The target is a bacterial DUF11 domain-containing protein.

Target sequence: MKKIMMLMLVFLATLLTYGQQPLELKIMAGADRPNTEPEQFYVLRITNIGSNNASFKISAKDKNCDGLSPEVQVPLAKRLLKKDKVSELNNTVLGSGDILNFYLKLSRNNNSLNNKWNCTEVKAVANNGTVLSNTILIKSLIPDPSKFN

Starting minibinder sequence: MSLKEKLFELMEKFIDAAVKLDDKALLAYFELAELADSYDDDEELEEFLEELEEVYEELKEKYEKEGSEEKLIFARQIFNYLKAKVRRKKARQ

Structure prediction before any mutation:
């Protein structure tokens, strides 16, 4: 009996350590608009699954798409927006158990970027650069809008 | 092959290729655009939208069971593209 209880406590402890990052970042919805349009919105959710307030900003940066050469990849302009789709999402504080939904807006920098790929890495970081969340990768295909209309 | 079966097959081809960053995604995208272009009158276009919605819901259920957020995103992308394309075509009638 006591050996079984000790094994259960160790097992429970290992389950608790799997969620070491205090913030959980998820894609809730993608592609509000056809990807032939110059702008695209992704609905993201960040949840504080830790026990303390978390102060963070969202980092969204171009990342090399694995297995693709540079000439078939393009950067996208990135804005982090509150749920009104207008106000910038800046450094913020999220209490334990709280949820924040927000938008990542990806925009084409020019219309000559046809049939290219973009990979965008998204994560939450503290002011000192510490990564506070899992990382998500958003893959975008940017088709020729004139060919698909 | 029925419209629903064609949509399911081609949309899956697009999604499966897109998550791999495979240029076959562009081919599937083009084939879907051509499929939508092959329909012209209001009744055909309305049927297209109905079948597209059904296929999209089936793909959503499938990818939710797989736990694939990437596939869900690409499914929504191609769904919104086709819906907007067909709606624009209907409005020109």
């Amino acid at each position: 009996m006591k050996k079984i209880m000790m094994l259960m406590l160790v097992f429970l402890a290992t389950l608790l350590t799997y969620g070491q990052q205090p913030l959980e970042l998820k894609i809730m919805a993608g592609a509000d608009r056809p990807n032939t349009e110059p702008e695209q919105f992704y609905v993201l959710r960040i949840t504080n699954i830790g026990s303390n307030n978390a102060s963070f900003k969202i980092s969204a940066k171009d990342k090399n798409c694995d297995g693709l050469s540079p000439e078939v990849q393009v950067p996208l302009a990135k804005r982090l927006l509150k749920k009104d789709k207008v106000s910038e999402l800046n450094n913020t504080v999220l209490g334990s158990g709280d949820i924040l939904n927000f938008y990542l807006k990806l925009s084409r920098n020019n219309n000559s970027l046809n049939n290219k790929w973009n990979c965008t890495e998204v994560k939450a970081v503290a002011n000192n650069g510490t990564v506070l969340s899992n990382t998500i990768l958003i893959k975008s295909l940017i088709p020729d809008p004139s060919k698909f209309n | 092959m029925s419209l629903k079966e064609k949509l399911f097959e081609l949309m899956e081809k697009f999604i499966d290729a897109a998550v791999k960053l495979d240029d076959k995604a562009l081919l599937a995208y083009f084939e879907l655009a051509e499929l939508a272009d092959s329909y012209d009158d209001d009744e055909e276009l309305e049927e297209f939208l109905e079948e597209l919605e059904e296929v999209y819901e089936e793909l959503k259920e499938k990818y939710e069971k797989e736990g694939s957020e990437e596939k869900l995103i690409f499914a929504r992308q191609i769904f919104n593209y086709l819906k907007a394309k067909v709606r624009r075509k209907k409005a020109r009638q």

All structures and binding outcomes described here are computed predictions, and none is an experimental measurement.

## Trial 1: L21Y, Y29K and K85S

With L21Y, Y29K and K85S, predicted binding appears greatly diminished. In the starting design, which serves as the baseline, binder loop residue L21 nestles among target C65, L68, W117, C119 and K139. Binder Y29 hydrogen-bonds to target N35, while binder K85 is peripheral. The variant cannot be placed reliably, and no single mutation can be blamed.

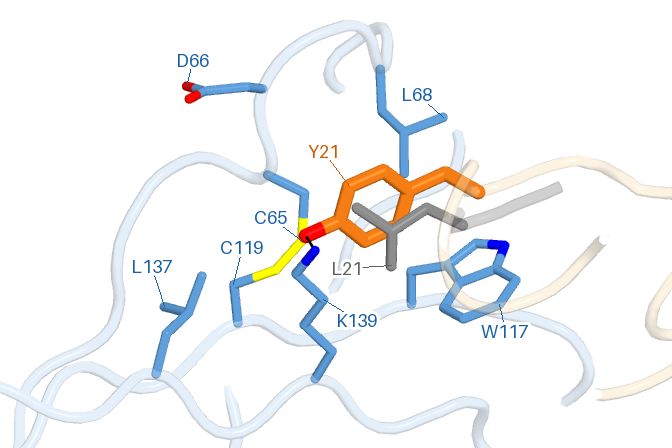
L21Y near target C65, L68 and W117, with the old side chain gray, the new one orange and target residues blue. Here and below, any dashes link polar atoms that lie close in one sampled model; only those that persist from model to model count as bonds in the text.

## Trial 2: F74Y

Relative to the baseline, F74Y is predicted to bind far worse. Binder F74, on helix 4, rests against target K139, whereas tyrosine yields no dependable complex. The site may accommodate the added polar hydroxyl poorly.

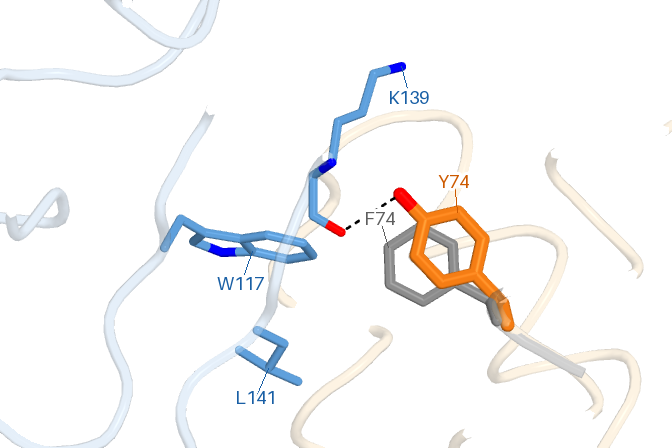
F74Y beside target W117, K139 and L141.

## Trial 3: L21R

Incorporating L21R is expected to reduce affinity sharply. Leucine fills the largely nonpolar patch around target L68 and W117, but with arginine the binder's placement becomes uncertain. The patch probably prefers a compact hydrophobic group to a long, charged one.

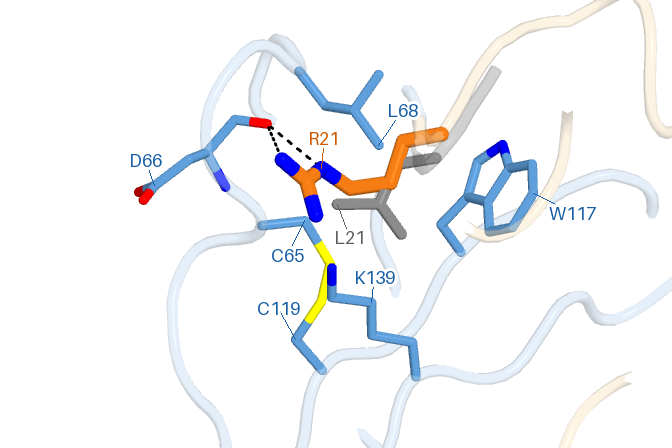
L21R near target C65, L68, W117 and C119.

## Trial 4: R88K

For R88K, predicted binding is flat, and the baseline stands. Binder R88, on helix 4, only grazes target N149, and lysine makes no lasting contact, so little appears to be lost.

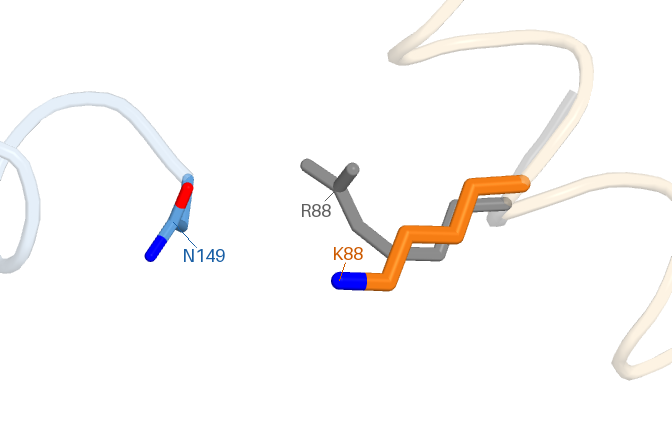
R88K beside target N149.

## Trial 5: D23F

The D23F variant's modelled binding parallels the baseline, and the mutation is not kept. Binder D23, on helix 2, hydrogen-bonds to target W117, while phenylalanine finds no stable partner. That bond seems dispensable, as does the salt bridge from binder R76 to target D32, which also disappears.

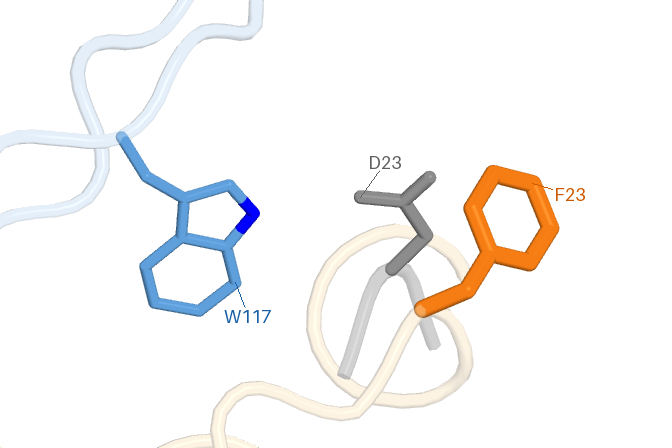
D23F beside target W117.

## Trial 6: D22W

In the modelled complex, D22W binds less favorably than the baseline. Both side chains merely brush target W117 from the binder's loop, so the added bulk gains nothing. Binder Y81 loses its hydrogen bond to the backbone of target F148, which may contribute to the decline.

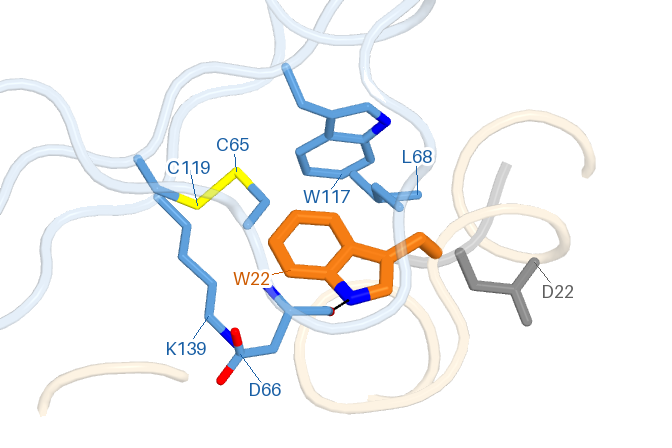
D22W near target L68, W117 and K139.

## Trial 7: Y29H

With Y29H, predicted binding appears enhanced, and this variant becomes the baseline. On helix 2, histidine preserves tyrosine's hydrogen bond to target N35 and contact with F148, but gives up P143. Binder R76 now touches target D32 without a salt bridge. A smaller polar ring may fit more easily, although the contacts do not clearly explain the gain.

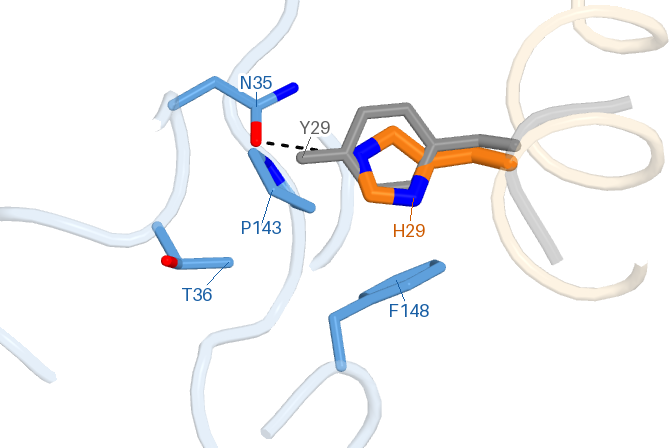
Y29H among target N35, P143 and F148.

## Trial 8: F74K

Compared with the baseline, F74K is predicted to bind worse. Ring packing against target K139 gives way to a hydrogen bond with its backbone, and binder R76 loses its bond to target G30. Together with F74Y, this suggests a preference for a nonpolar side chain here.

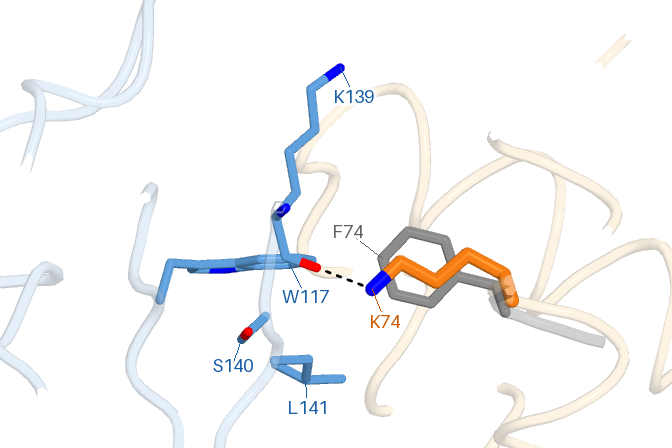
F74K beside target K139, S140 and L141.

## Trial 9: E70K

Introducing E70K is expected to lower affinity greatly. Binder E70, on helix 4, forms a salt bridge with target K139, and lysine instead puts like charges close together. Repulsion is the likely cause, although binder R76 again loses its bond to target G30.

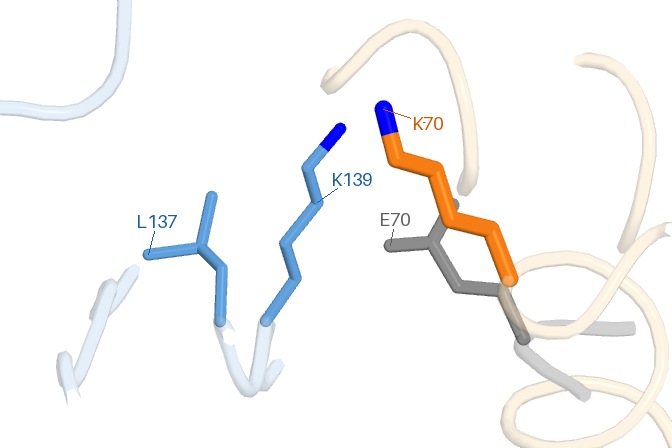
E70K near target L137 and K139.

## Trial 10: V19Y, L21W and D22W

For V19Y, L21W and D22W together, computed binding is down steeply. Binder position 19 retains its backbone hydrogen bond to target K139. In the binder's loop, W21 leaves the patch that leucine occupies, and W22 takes its place, also bonding to the backbone of target D66. Tryptophan may be a poor substitute in this patch, but the individual effects are not separated.

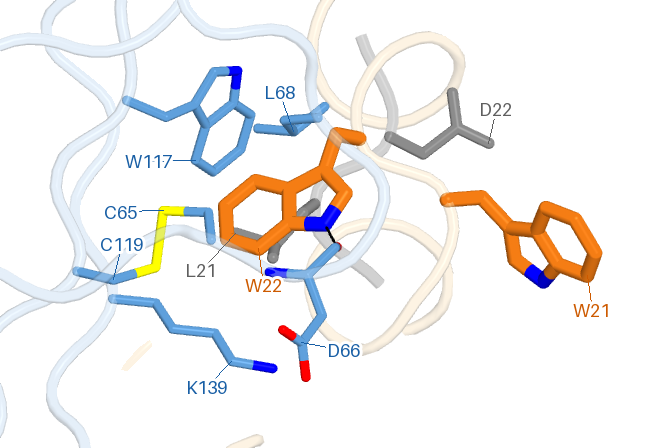
D22W and L21W near target C65, D66, L68 and W117.

## Trial 11: L26I

The L26I variant outperforms the baseline in predicted binding and is carried forward with Y29H. Both isomers contact target N115 and L141 from helix 2. Elsewhere, binder H29 trades target F148 for P143, and the hydrogen bond from binder Y81 moves from the backbone of target F148 to that of K147. Isoleucine's branching nearer the main chain may subtly improve how the helix sits.

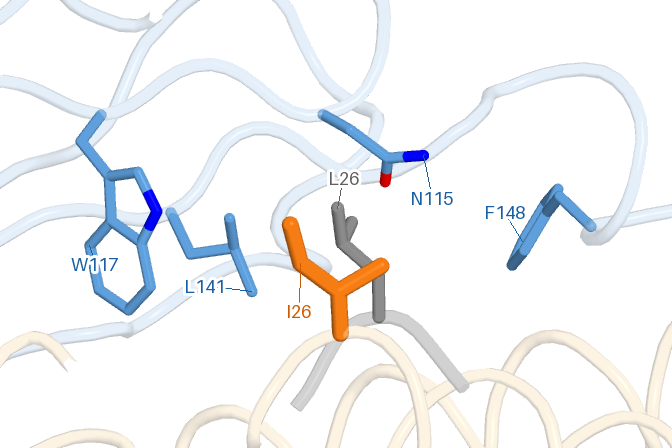
L26I among target N115, W117 and L141.

## Trial 12: R76H

In the computed complex, R76H binds about as favorably as the baseline, which stays unchanged. Arginine, on helix 4, bonds to the backbone of target G30 and lies against A31 and D32. Histidine bonds to the A31 backbone instead, so one backbone interaction seems to replace another.

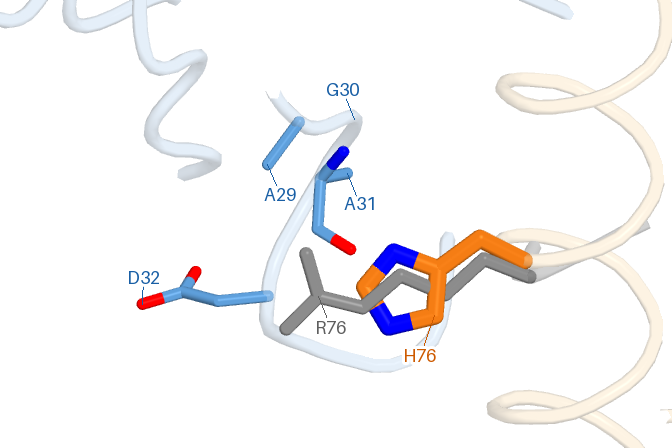
R76H alongside target G30, A31 and D32.

## Trial 13: A84F

With A84F, predicted binding appears diminished. Binder A84, on helix 4, fits against target P34 and F148, whereas phenylalanine retains only P34. The space is probably too tight for a ring.

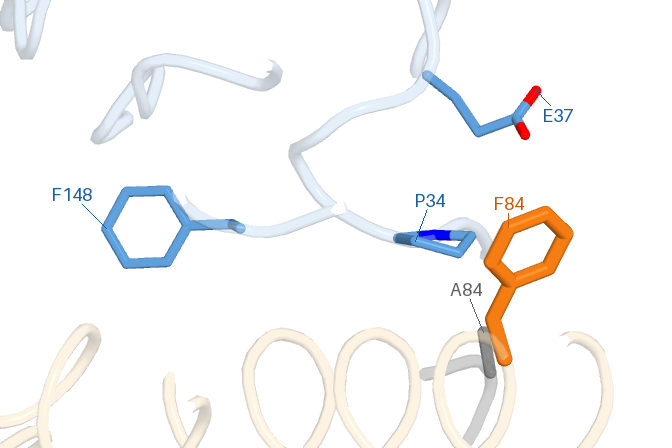
A84F near target P34 and F148.

## Trial 14: I73V, R76H and Q77N

Relative to the baseline, the combination of I73V, R76H and Q77N is predicted to bind better, and all three are retained. Valine keeps isoleucine's contacts with target I27 and G30, and histidine keeps arginine's bond to the G30 backbone. Asparagine bonds to the backbone of target A31, replacing glutamine's bond to N35.

Shorter side chains may let helix 4 settle against this target loop. R76H alone is neutral, so the gain presumably involves one or both of its companions.

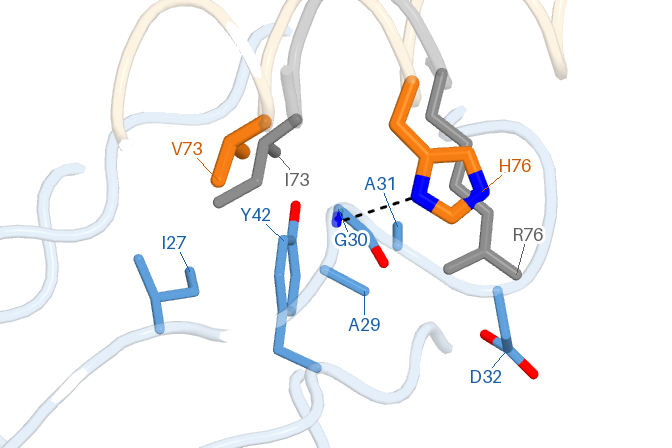
R76H and I73V near target I27, G30 and A31.

## Trial 15: E34R, N80L, Y81F and K85R

Incorporating E34R, N80L, Y81F and K85R is expected to leave affinity about the same, and none is adopted. Binder position 34 has no persistent contact either way. Binder L80 exchanges a backbone bond at target A31 for packing against D32 and R33. Binder F81 still touches target T36 and F148 but lacks the hydroxyl to bond with K147, while binder R85 bonds to target F148 in place of K147. These gains and losses may cancel.

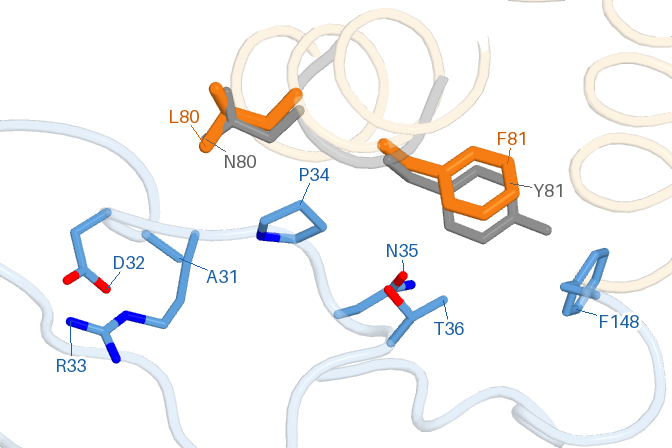
Y81F and N80L among target D32, R33, T36 and F148.

## Trial 16: L7I, A18M, F30N and R88L

The variant bearing L7I, A18M, F30N and R88L surpasses the baseline in predicted binding and replaces it. On helix 1, position 7 remains outside the interface, while M18 reaches target W117, K139 and L141, a surface that alanine scarcely touches. Binder N30 maintains phenylalanine's contact with target K147. Binder L88 stays against target F148 but drops arginine's bond to N149, which binder R92 picks up.

Added hydrophobic packing by the flexible methionine is a plausible contributor, but no variant isolates it.

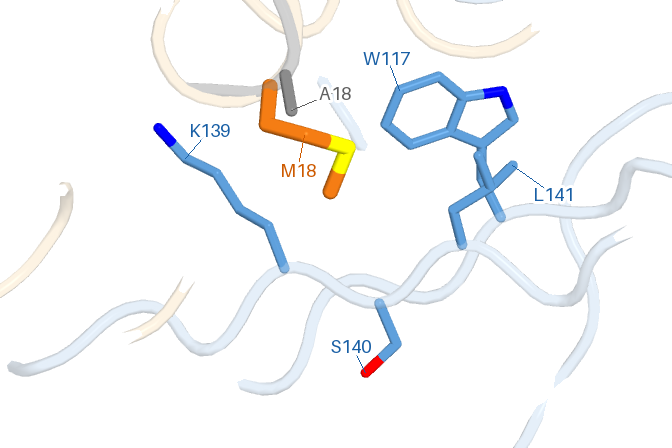
A18M beside target W117, K139 and L141.

## What the predictions favor

The best design comes from trial 16 and is predicted to bind far better than the start, with a confidently modelled interface. It carries L7I, A18M, L26I, Y29H, F30N, I73V, R76H, Q77N and R88L.

Final sequence: MSLKEKIFELMEKFIDAMVKLDDKAILAHNELAELADSYDDDEELEEFLEELEEVYEELKEKYEKEGSEEKLVFAHNIFNYLKAKVRLKKARQ

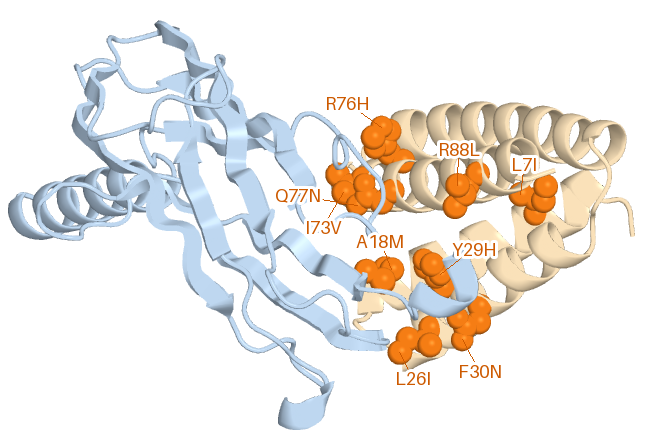
The final complex, with the target pale blue, the binder pale orange and side chains that differ from the start as orange spheres.

Around target W117, K139 and L141, the predictions favor well-fitted hydrophobic binder residues: leucine at 21, isoleucine at 26, phenylalanine at 74 and possibly methionine at 18. Target K139 is further held by an acidic side chain at binder position 70 and a backbone bond at 19.

Along target I27 to N35, they favor histidine at binder position 29 and, as a group, the shorter V73, H76 and N77, whose polar members bond to the target backbone. Near target P34 and F148, the binder's small A84 and aromatic Y81 complete the interface.

The predictions disfavor a positive charge at binder position 70, tyrosine or lysine at 74, arginine and perhaps large aromatics at 21, and bulky rings at 22 or 84.